Q: The target is an AAA family ATPase from Erwiniaceae: MNSSPHSIKRVVITGNSPGSGKTYMALHLHQKTGLPLFHLDRIFWQSNWQSVTENEFLQRQSEIINNSSWIIEGGYIGSLRQRALQADLVIVVLAGKWKSLWRVVARRAKNGGVRKDLPEGCPDKIDMEFLRFILATHSGRLARIKDQLEDISAPVYYIKSKRELECLIQNLELS

The starting minibinder is: QKEDKELGRILIRYLLAALKPGGLTSSSAQARAYGYDPDDKPVFNEEKYKEQLKEFLERMHKDGVVTDKEYKKYLAKINQ

Predicted starting complex, target first:
């Protein structure tokens, strides 16, 4: 096994919430390191806005994990331990519940031009049950992430900003 | 920012609309995409939700996103 301190080849980037900024951070890391970037959303969603089964998702994730180098970004906390066990570095992007909700709403308002279609009291393009779900589960998601990361060998960093990511890149000599 | 204030107003209205009784779905594909375990079904706590929404509304009022009149109106809706 290569034990070099500069041998960071497999990086997990996850976040405590939808809209935490993990995709932005993953793109930045990809640009700085050249490591191939994989988005869990792209293996989870099929055409026609349908998701794959849980078993099929886990199989697709395993195939990516078996590569020699990667950045895997995404939430899906139920499978986090599987990719974290194979990682050289784990980065958890944290955002507060309100900023997360803000980003989710802003992102959906832009997609498909539905911002004009959001009349007061009638949000047929924004899933209100999903908003309730995000808020109701926010405080528990970090605890679940920590449970998945218990006793893994890779270093784990919790960051809240691009500045913290840039400091991490410098301190670990990833670029 | 004007865009940030507009988005804040949109979010407040959606969260107020979400005060209506209803279950939380643990099977939403989007919830699963963001790491929610299908076996971990959250229980909707209306009292906690109202407290969180009051906190958000107070912040929006302090930041000038909502007027004094809007703040009082929305607070009354939350306390119903």
């Amino acid at each position: 096994m290569n034990s070099s301190p500069h041998s960071i080849k497999r990086v997990v980037i996850t976040g405590n919430s939808p809209g935490s900024g993990k995709t932005y951070m993953a793109l930045h890391l990809h640009q700085k390191t050249g490591l191939p970037l994989f988005h869990l959303d792209r293996i989870f969603w099929q055409s026609n806005w349908q998701s794959v089964t849980e078993n099929e998702f886990l199989q697709r994730q395993s195939e990516i994990i078996n590569n020699s180098s990667w950045i895997i970004e995404g939430g899906y906390i139920g499978s986090l331990r599987q990719r974290a066990l194979q990682a050289d570095l784990v980065i958890v992007v944290l955002a507060g519940k309100w900023k997360s909700l803000w980003r989710v709403v802003a992102r959906r308002a832009k997609n498909g031009g539905v911002r004009k279609d959001l009349p007061e009291g009638c949000p047929d393009k924004i899933d209100m049950e999903f908003l309730r779900f995000i808020l109701a589960t926010h405080s528990g998601r970090l605890a679940r992430i920590k449970d998945q990361l218990e006793d893994i060998s890779a270093p784990v960093y919790y960051i809240k900003s691009k500045r913290e990511l840039e400091c991490l890149i410098q301190n670990l000599e990833l670029s | 920012q004007k865009e940030d204030k507009e988005l804040g107003r949109i979010l407040i209205r959606y969260l107020l609309a979400a005060l209506k009784p209803g279950g939380l779905t643990s099977s939403s594909a989007q919830a699963r995409a963001y790491g929610y375990d299908p076996d971990d079904k959250p229980v909707f706590n209306e009292e906690k939700y109202k407290e969180q929404l009051k906190e958000f509304l107070e912040r929006m009022h302090k930041d000038g996103v909502v007027t004094d009149k809007e703040y009082k109106k929305y607070l009354a809706k939350i306390n119903q």

Where does it sit?

A: The binder's first helix lies along target W98, L101, W102, A106 and M128. A long loop crosses target F44, W45, F130 and F133, and the second helix meets target W98 and L135. All structures and outcomes here are computed, not measured.

Q: Can the L11M variant out-bind the starting design?

A: No, it is predicted to tie. In the first helix, methionine keeps leucine's contacts with target L101 and W102 and adds V105, while binder L24 loses target R132. Either aliphatic side chain seems to fit, and leucine stays.

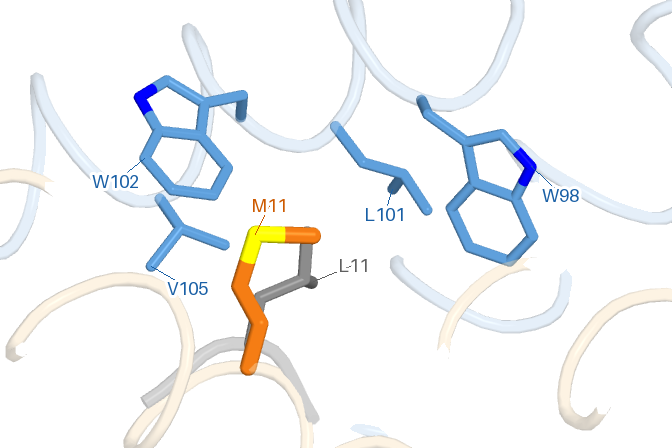
L11M beside target W98, L101, W102 and V105, with the old side chain gray, the new one orange and target residues blue. Each close-up shows one of several predicted models, with close polar atoms joined by dashes; only those that persist from model to model count as bonds in the text.

Q: If L7I goes in, is the complex more or less stable?

A: More stable, as modelled, so L7I is kept. This first-helix position retains target W102 and A106 and now reaches V105, as does binder I10, though binder D4 eases off target W102. Isoleucine branches nearer the backbone, which may suit this hydrophobic patch.

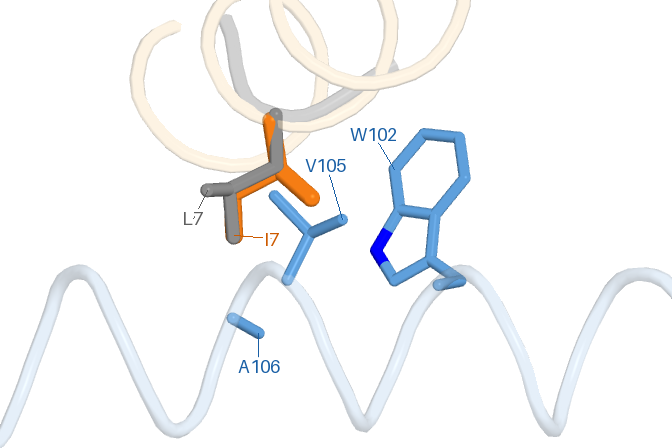
L7I beside target W102, V105 and A106.

Q: I'm deciding whether to order I7E/Q52R/M60I. Does it bind better or worse than the best design so far?

A: Far worse; predicted binding drops and no reliable pose emerges. I7E puts a charge on that hydrophobic patch, a plausible cause. However, second-helix Q52 and M60, previously against target W98 and W102 respectively, change too.

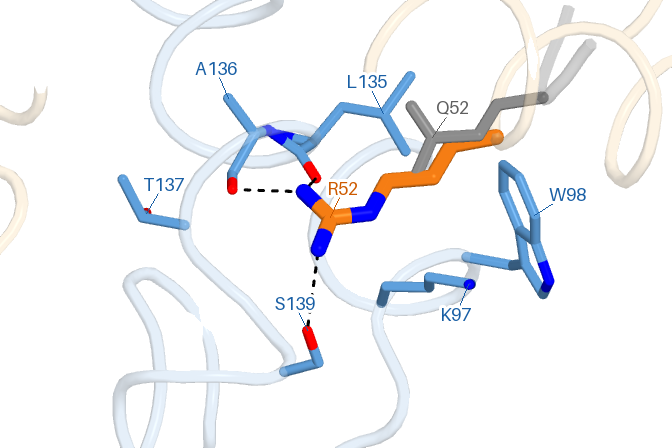
Q52R with nearby target residues, including K97, W98 and L135.

Q: Can D4M/Y34L/Q52W out-bind the L7I design?

A: No, it falls far short in the prediction, which cannot place the binder with confidence. Binder D4 only grazes target W102, but loop Y34 rests on target P18, F130 and F133. Losing that ring, or crowding target W98 with tryptophan at 52, could be responsible.

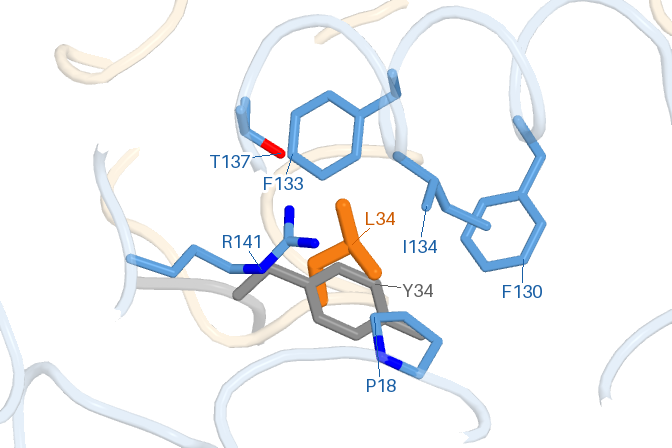
Y34L laid onto the earlier design's pose, near target P18, F130 and F133.

Q: Would L11Y make the complex more or less stable?

A: Much less stable, by prediction, with no dependable pose. Leucine sits among target L101, W102 and V105. Since methionine is tolerated, tyrosine's rigid ring or polar hydroxyl probably fits badly there.

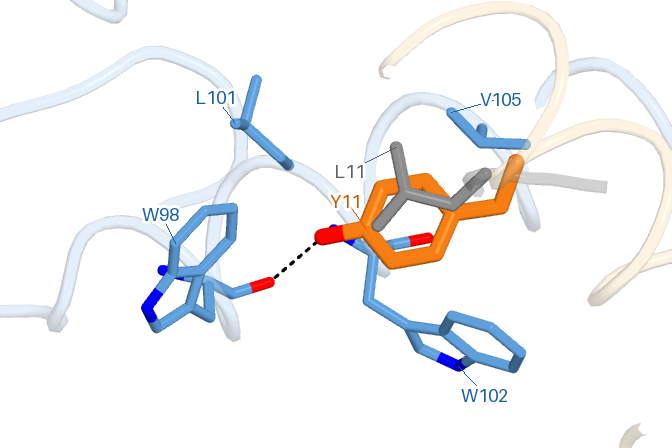
L11Y beside target W98, L101, W102 and V105.

Q: Suppose I order R32K/A33H/Y34P. Is binding better or worse?

A: Better; predicted binding improves, and all three loop substitutions carry forward. The pose shifts. Position 32 trades target E54 for W45 and W49, whose rings can accommodate lysine's long chain. Position 33 leaves target F44 and Y76, giving up a backbone hydrogen bond, for F130 and F133. Position 34 keeps target F130 but swaps P18 and F133 for W49, R115 and L118.

Binder G35 also switches its backbone hydrogen bond from target R144 to D41, and binder Y36 moves onto target F44 and W45. Proline may stiffen this arrangement, but no substitution is tested alone.

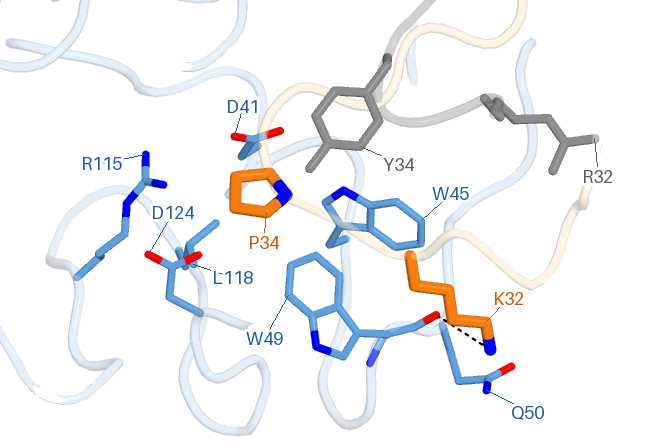
Y34P and R32K, with the old binder laid onto the new pose, near target W45, W49, R115 and L118.

Q: Can D39N out-bind this new best design?

A: No, it is predicted to fall short. Both side chains skim target G78 and R144 from the loop, and asparagine also brushes E54. Elsewhere, binder E55 loses its hydrogen bond to target W98. Removing a negative charge near an arginine may weaken their attraction.

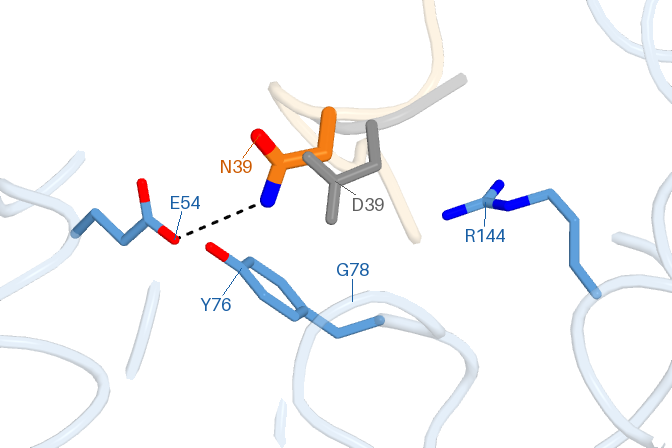
D39N near target E54, Y76, G78 and R144.

Q: With K48V, is the complex more or less stable?

A: About equally stable in the model, so lysine stays. It makes only glancing contact with target S139 from the second helix, and valine makes no lasting contact, suggesting little is at stake.

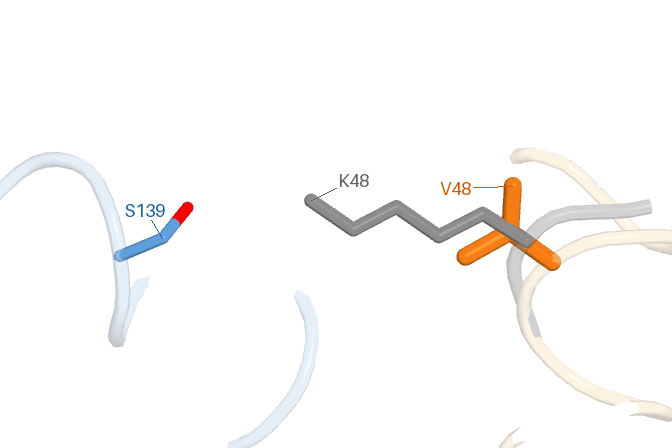
K48V near target S139.

Q: I'm considering Y14F/P34F/L53N. Does it bind better or worse?

A: Far worse, as computed, and the pose is uncertain. Binder Y14 loses its hydroxyl beside target D127, M128 and L131. A bulky ring replaces the proline against target W49, R115, L118 and F130, and L53, at the edge of target W98, turns polar. Any of these could contribute.

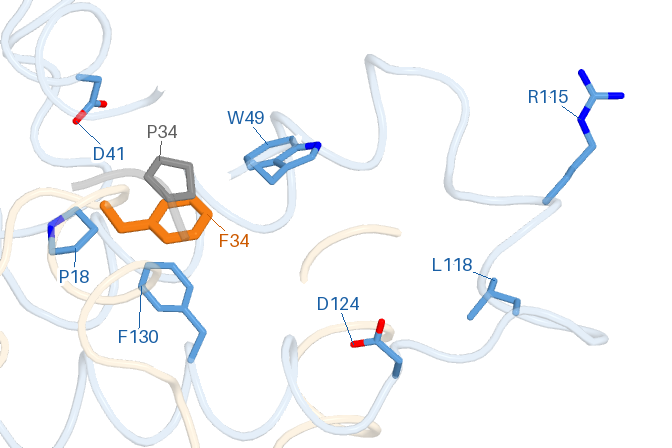
P34F among target residues including W49, R115, L118 and F130.

Q: Can D39P/K48Q out-bind the best design so far?

A: No, its predicted binding falls far short, without a trustworthy pose. Position 48 tolerates valine, so suspicion leans toward D39P, which removes the charge near target R144 and constrains the loop backbone.

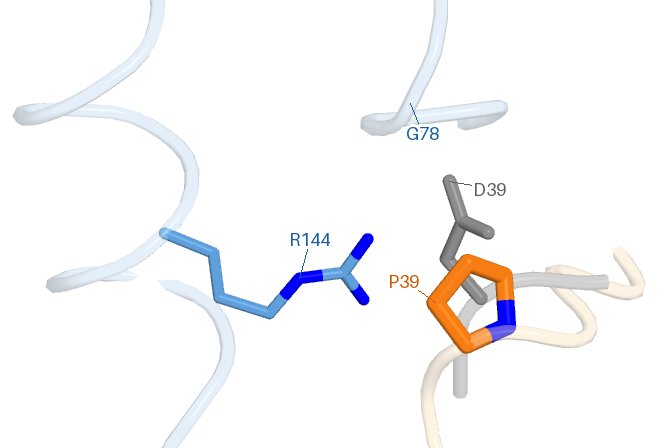
D39P near target G78 and R144.

Q: If A31I/F56Y goes in, is the complex more or less stable?

A: More stable, by prediction, and both are kept. Loop A31 has no consistent partner, whereas isoleucine reaches target F133. In the second helix, tyrosine preserves phenylalanine's contact with target W98. Binder P34 loses target F130. The added hydrophobic packing may explain the gain, though the two effects can't be separated.

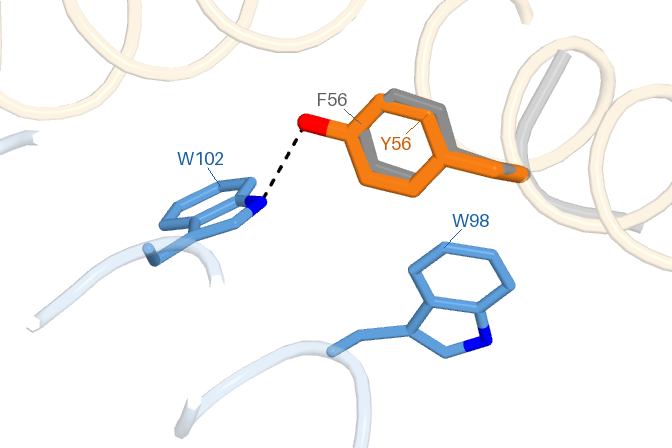
F56Y beside target W98 and W102.

Q: If I order L11W/L15W/D39H, should I expect better or worse binding?

A: Expect far worse, with no settled pose. Binder L11 lies against target L101 and V105, while L15 lightly meets W98, L131 and L135. Two tryptophans may overcrowd this helix face. D39H also removes the acid now resting on target G78.

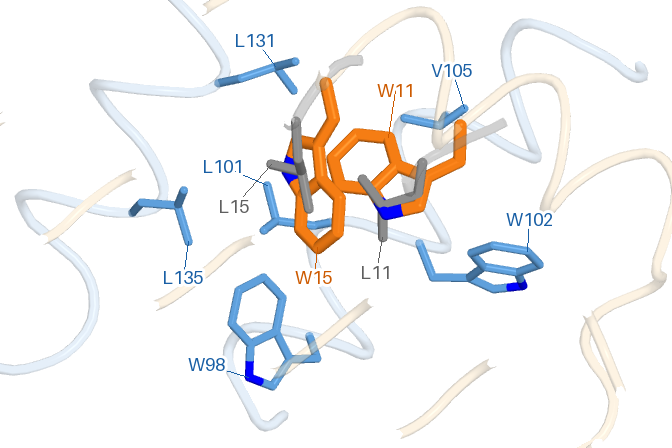
L11W and L15W near target W98, L101, W102, V105, L131 and L135.

Q: Can I7K/P34G/D39N out-bind the best design so far?

A: No, it is modelled as far weaker, in a shifted pose. Lysine at 7 keeps target W102 but loses V105 and A106. Glycine gives up proline's packing against target W49, R115 and L118, and may loosen the loop. D39N, already unfavorable alone in an earlier design, leaves only faint contact with target E54 and G78.

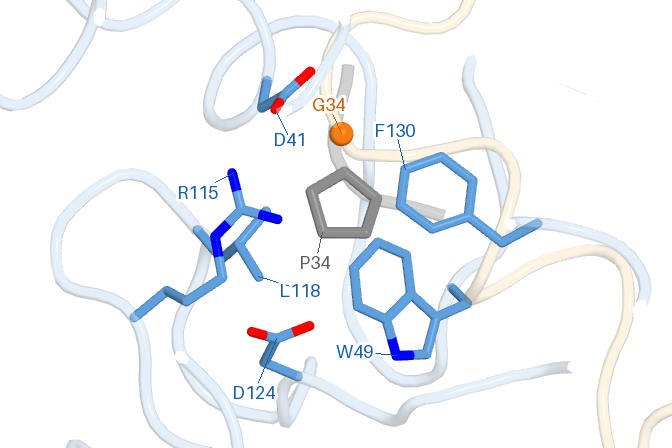
P34G among target residues including W49, R115 and L118.

Q: Would E3K/D39V leave the complex more or less stable?

A: Much less stable, the prediction says. First-helix position 3 loses its slight contact with target K110, and valine merely grazes target G78 and R144. Binder F44 loses target F133 and A136, although binder R59 gains target W98. Both substitutions remove acids near basic target residues, so charge may matter.

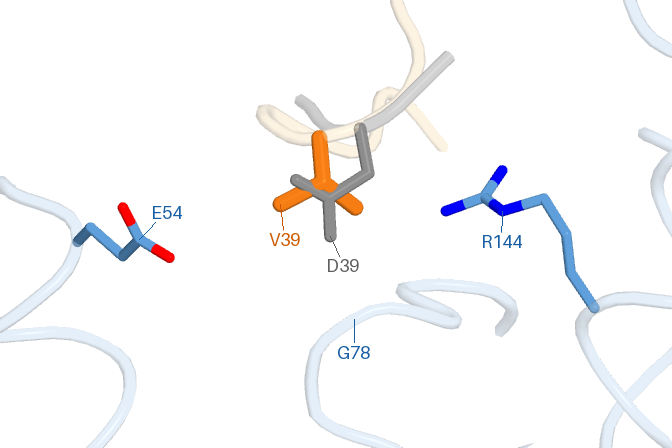
D39V near target E54, G78 and R144.

Q: I'm weighing L15F/P34K/F44L. Does it bind better or worse?

A: Worse; computed binding drops sharply, and no convincing pose appears. P34K brings positive charge toward target R115, F44L removes a binder loop ring from target R132, F133 and A136, and L15F adds bulk near target W98. Their separate costs are unknown.

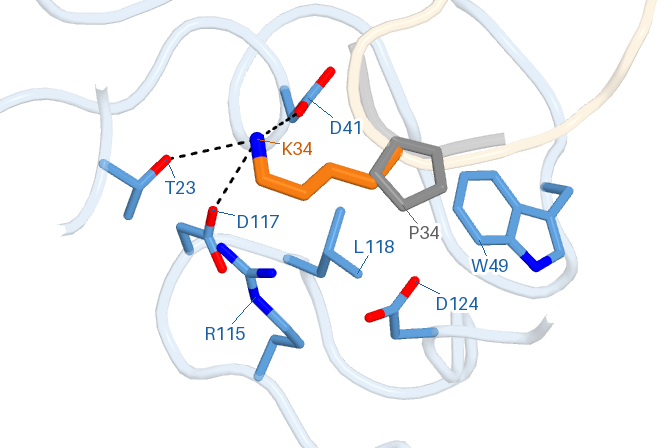
P34K among target residues including W49, R115 and L118.

Q: Can G8A/L24Q/R59Q out-bind the best design so far?

A: Yes, it is predicted to, and all three are kept. Their own contacts don't explain it: position 8 still just brushes target W102, loop position 24 has no steady partner either way, and second-helix position 59 loses a faint touch on target W98.

Elsewhere, binder D4 gains a backbone hydrogen bond to target W102 and binder K20 a salt bridge with target E129, while binder H33 loses target F133. Alanine might steady the first helix better than glycine, but that is inference.

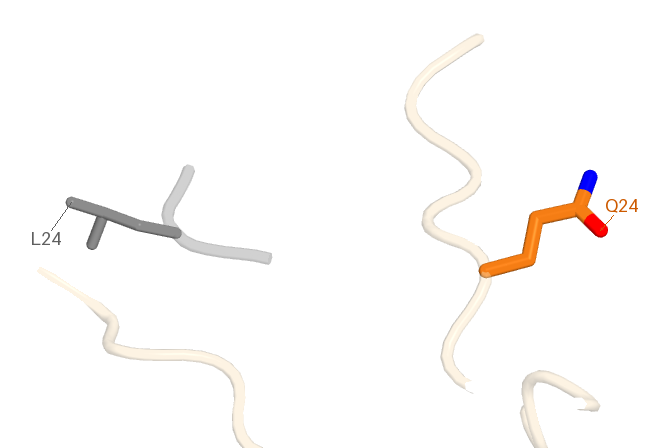
L24Q, with the old binder laid onto the new pose and no target residue close enough to draw.

Q: Which design is best overall?

A: The one combining L7I/G8A/L24Q/A31I/R32K/A33H/Y34P/F56Y/R59Q. It is predicted to bind far better than the start, with a confidently modelled interface. Its sequence is: QKEDKEIARILIRYLLAALKPGGQTSSSAQIKHPGYDPDDKPVFNEEKYKEQLKEYLEQMHKDGVVTDKEYKKYLAKINQ

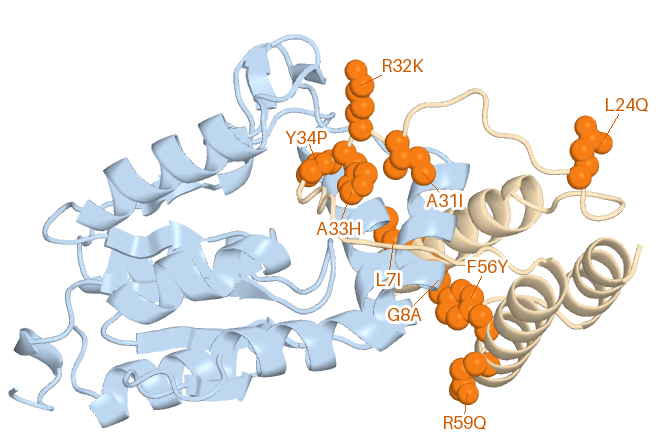
The final complex, with the target pale blue, the binder pale orange and side chains that differ from the start as orange spheres.

Q: What does this target want from a binder?

A: The predictions favor aliphatic side chains at binder positions 7, 10 and 11, covering target L101, W102, V105 and A106. Isoleucine beats leucine at 7, and leucine or methionine serves at 11. Aromatic binder Y14 lies against target M128 and L131, and binder Y56 against target W98.

In the loop, they favor binder I31, K32, H33 and P34 across target W45, W49, L118, F130 and F133. Binder rings Y36 and F44 add packing, while binder D37, D40 and E46 supply acids for the target's arginines 132, 141 and 144. Aspartate is best retained at binder 39.

On their own, L11Y and D39N lower predicted binding. Charges at binder 7, large rings at 15 and replacements for P34 or Q52 also look best avoided, though that evidence comes only from combined substitutions.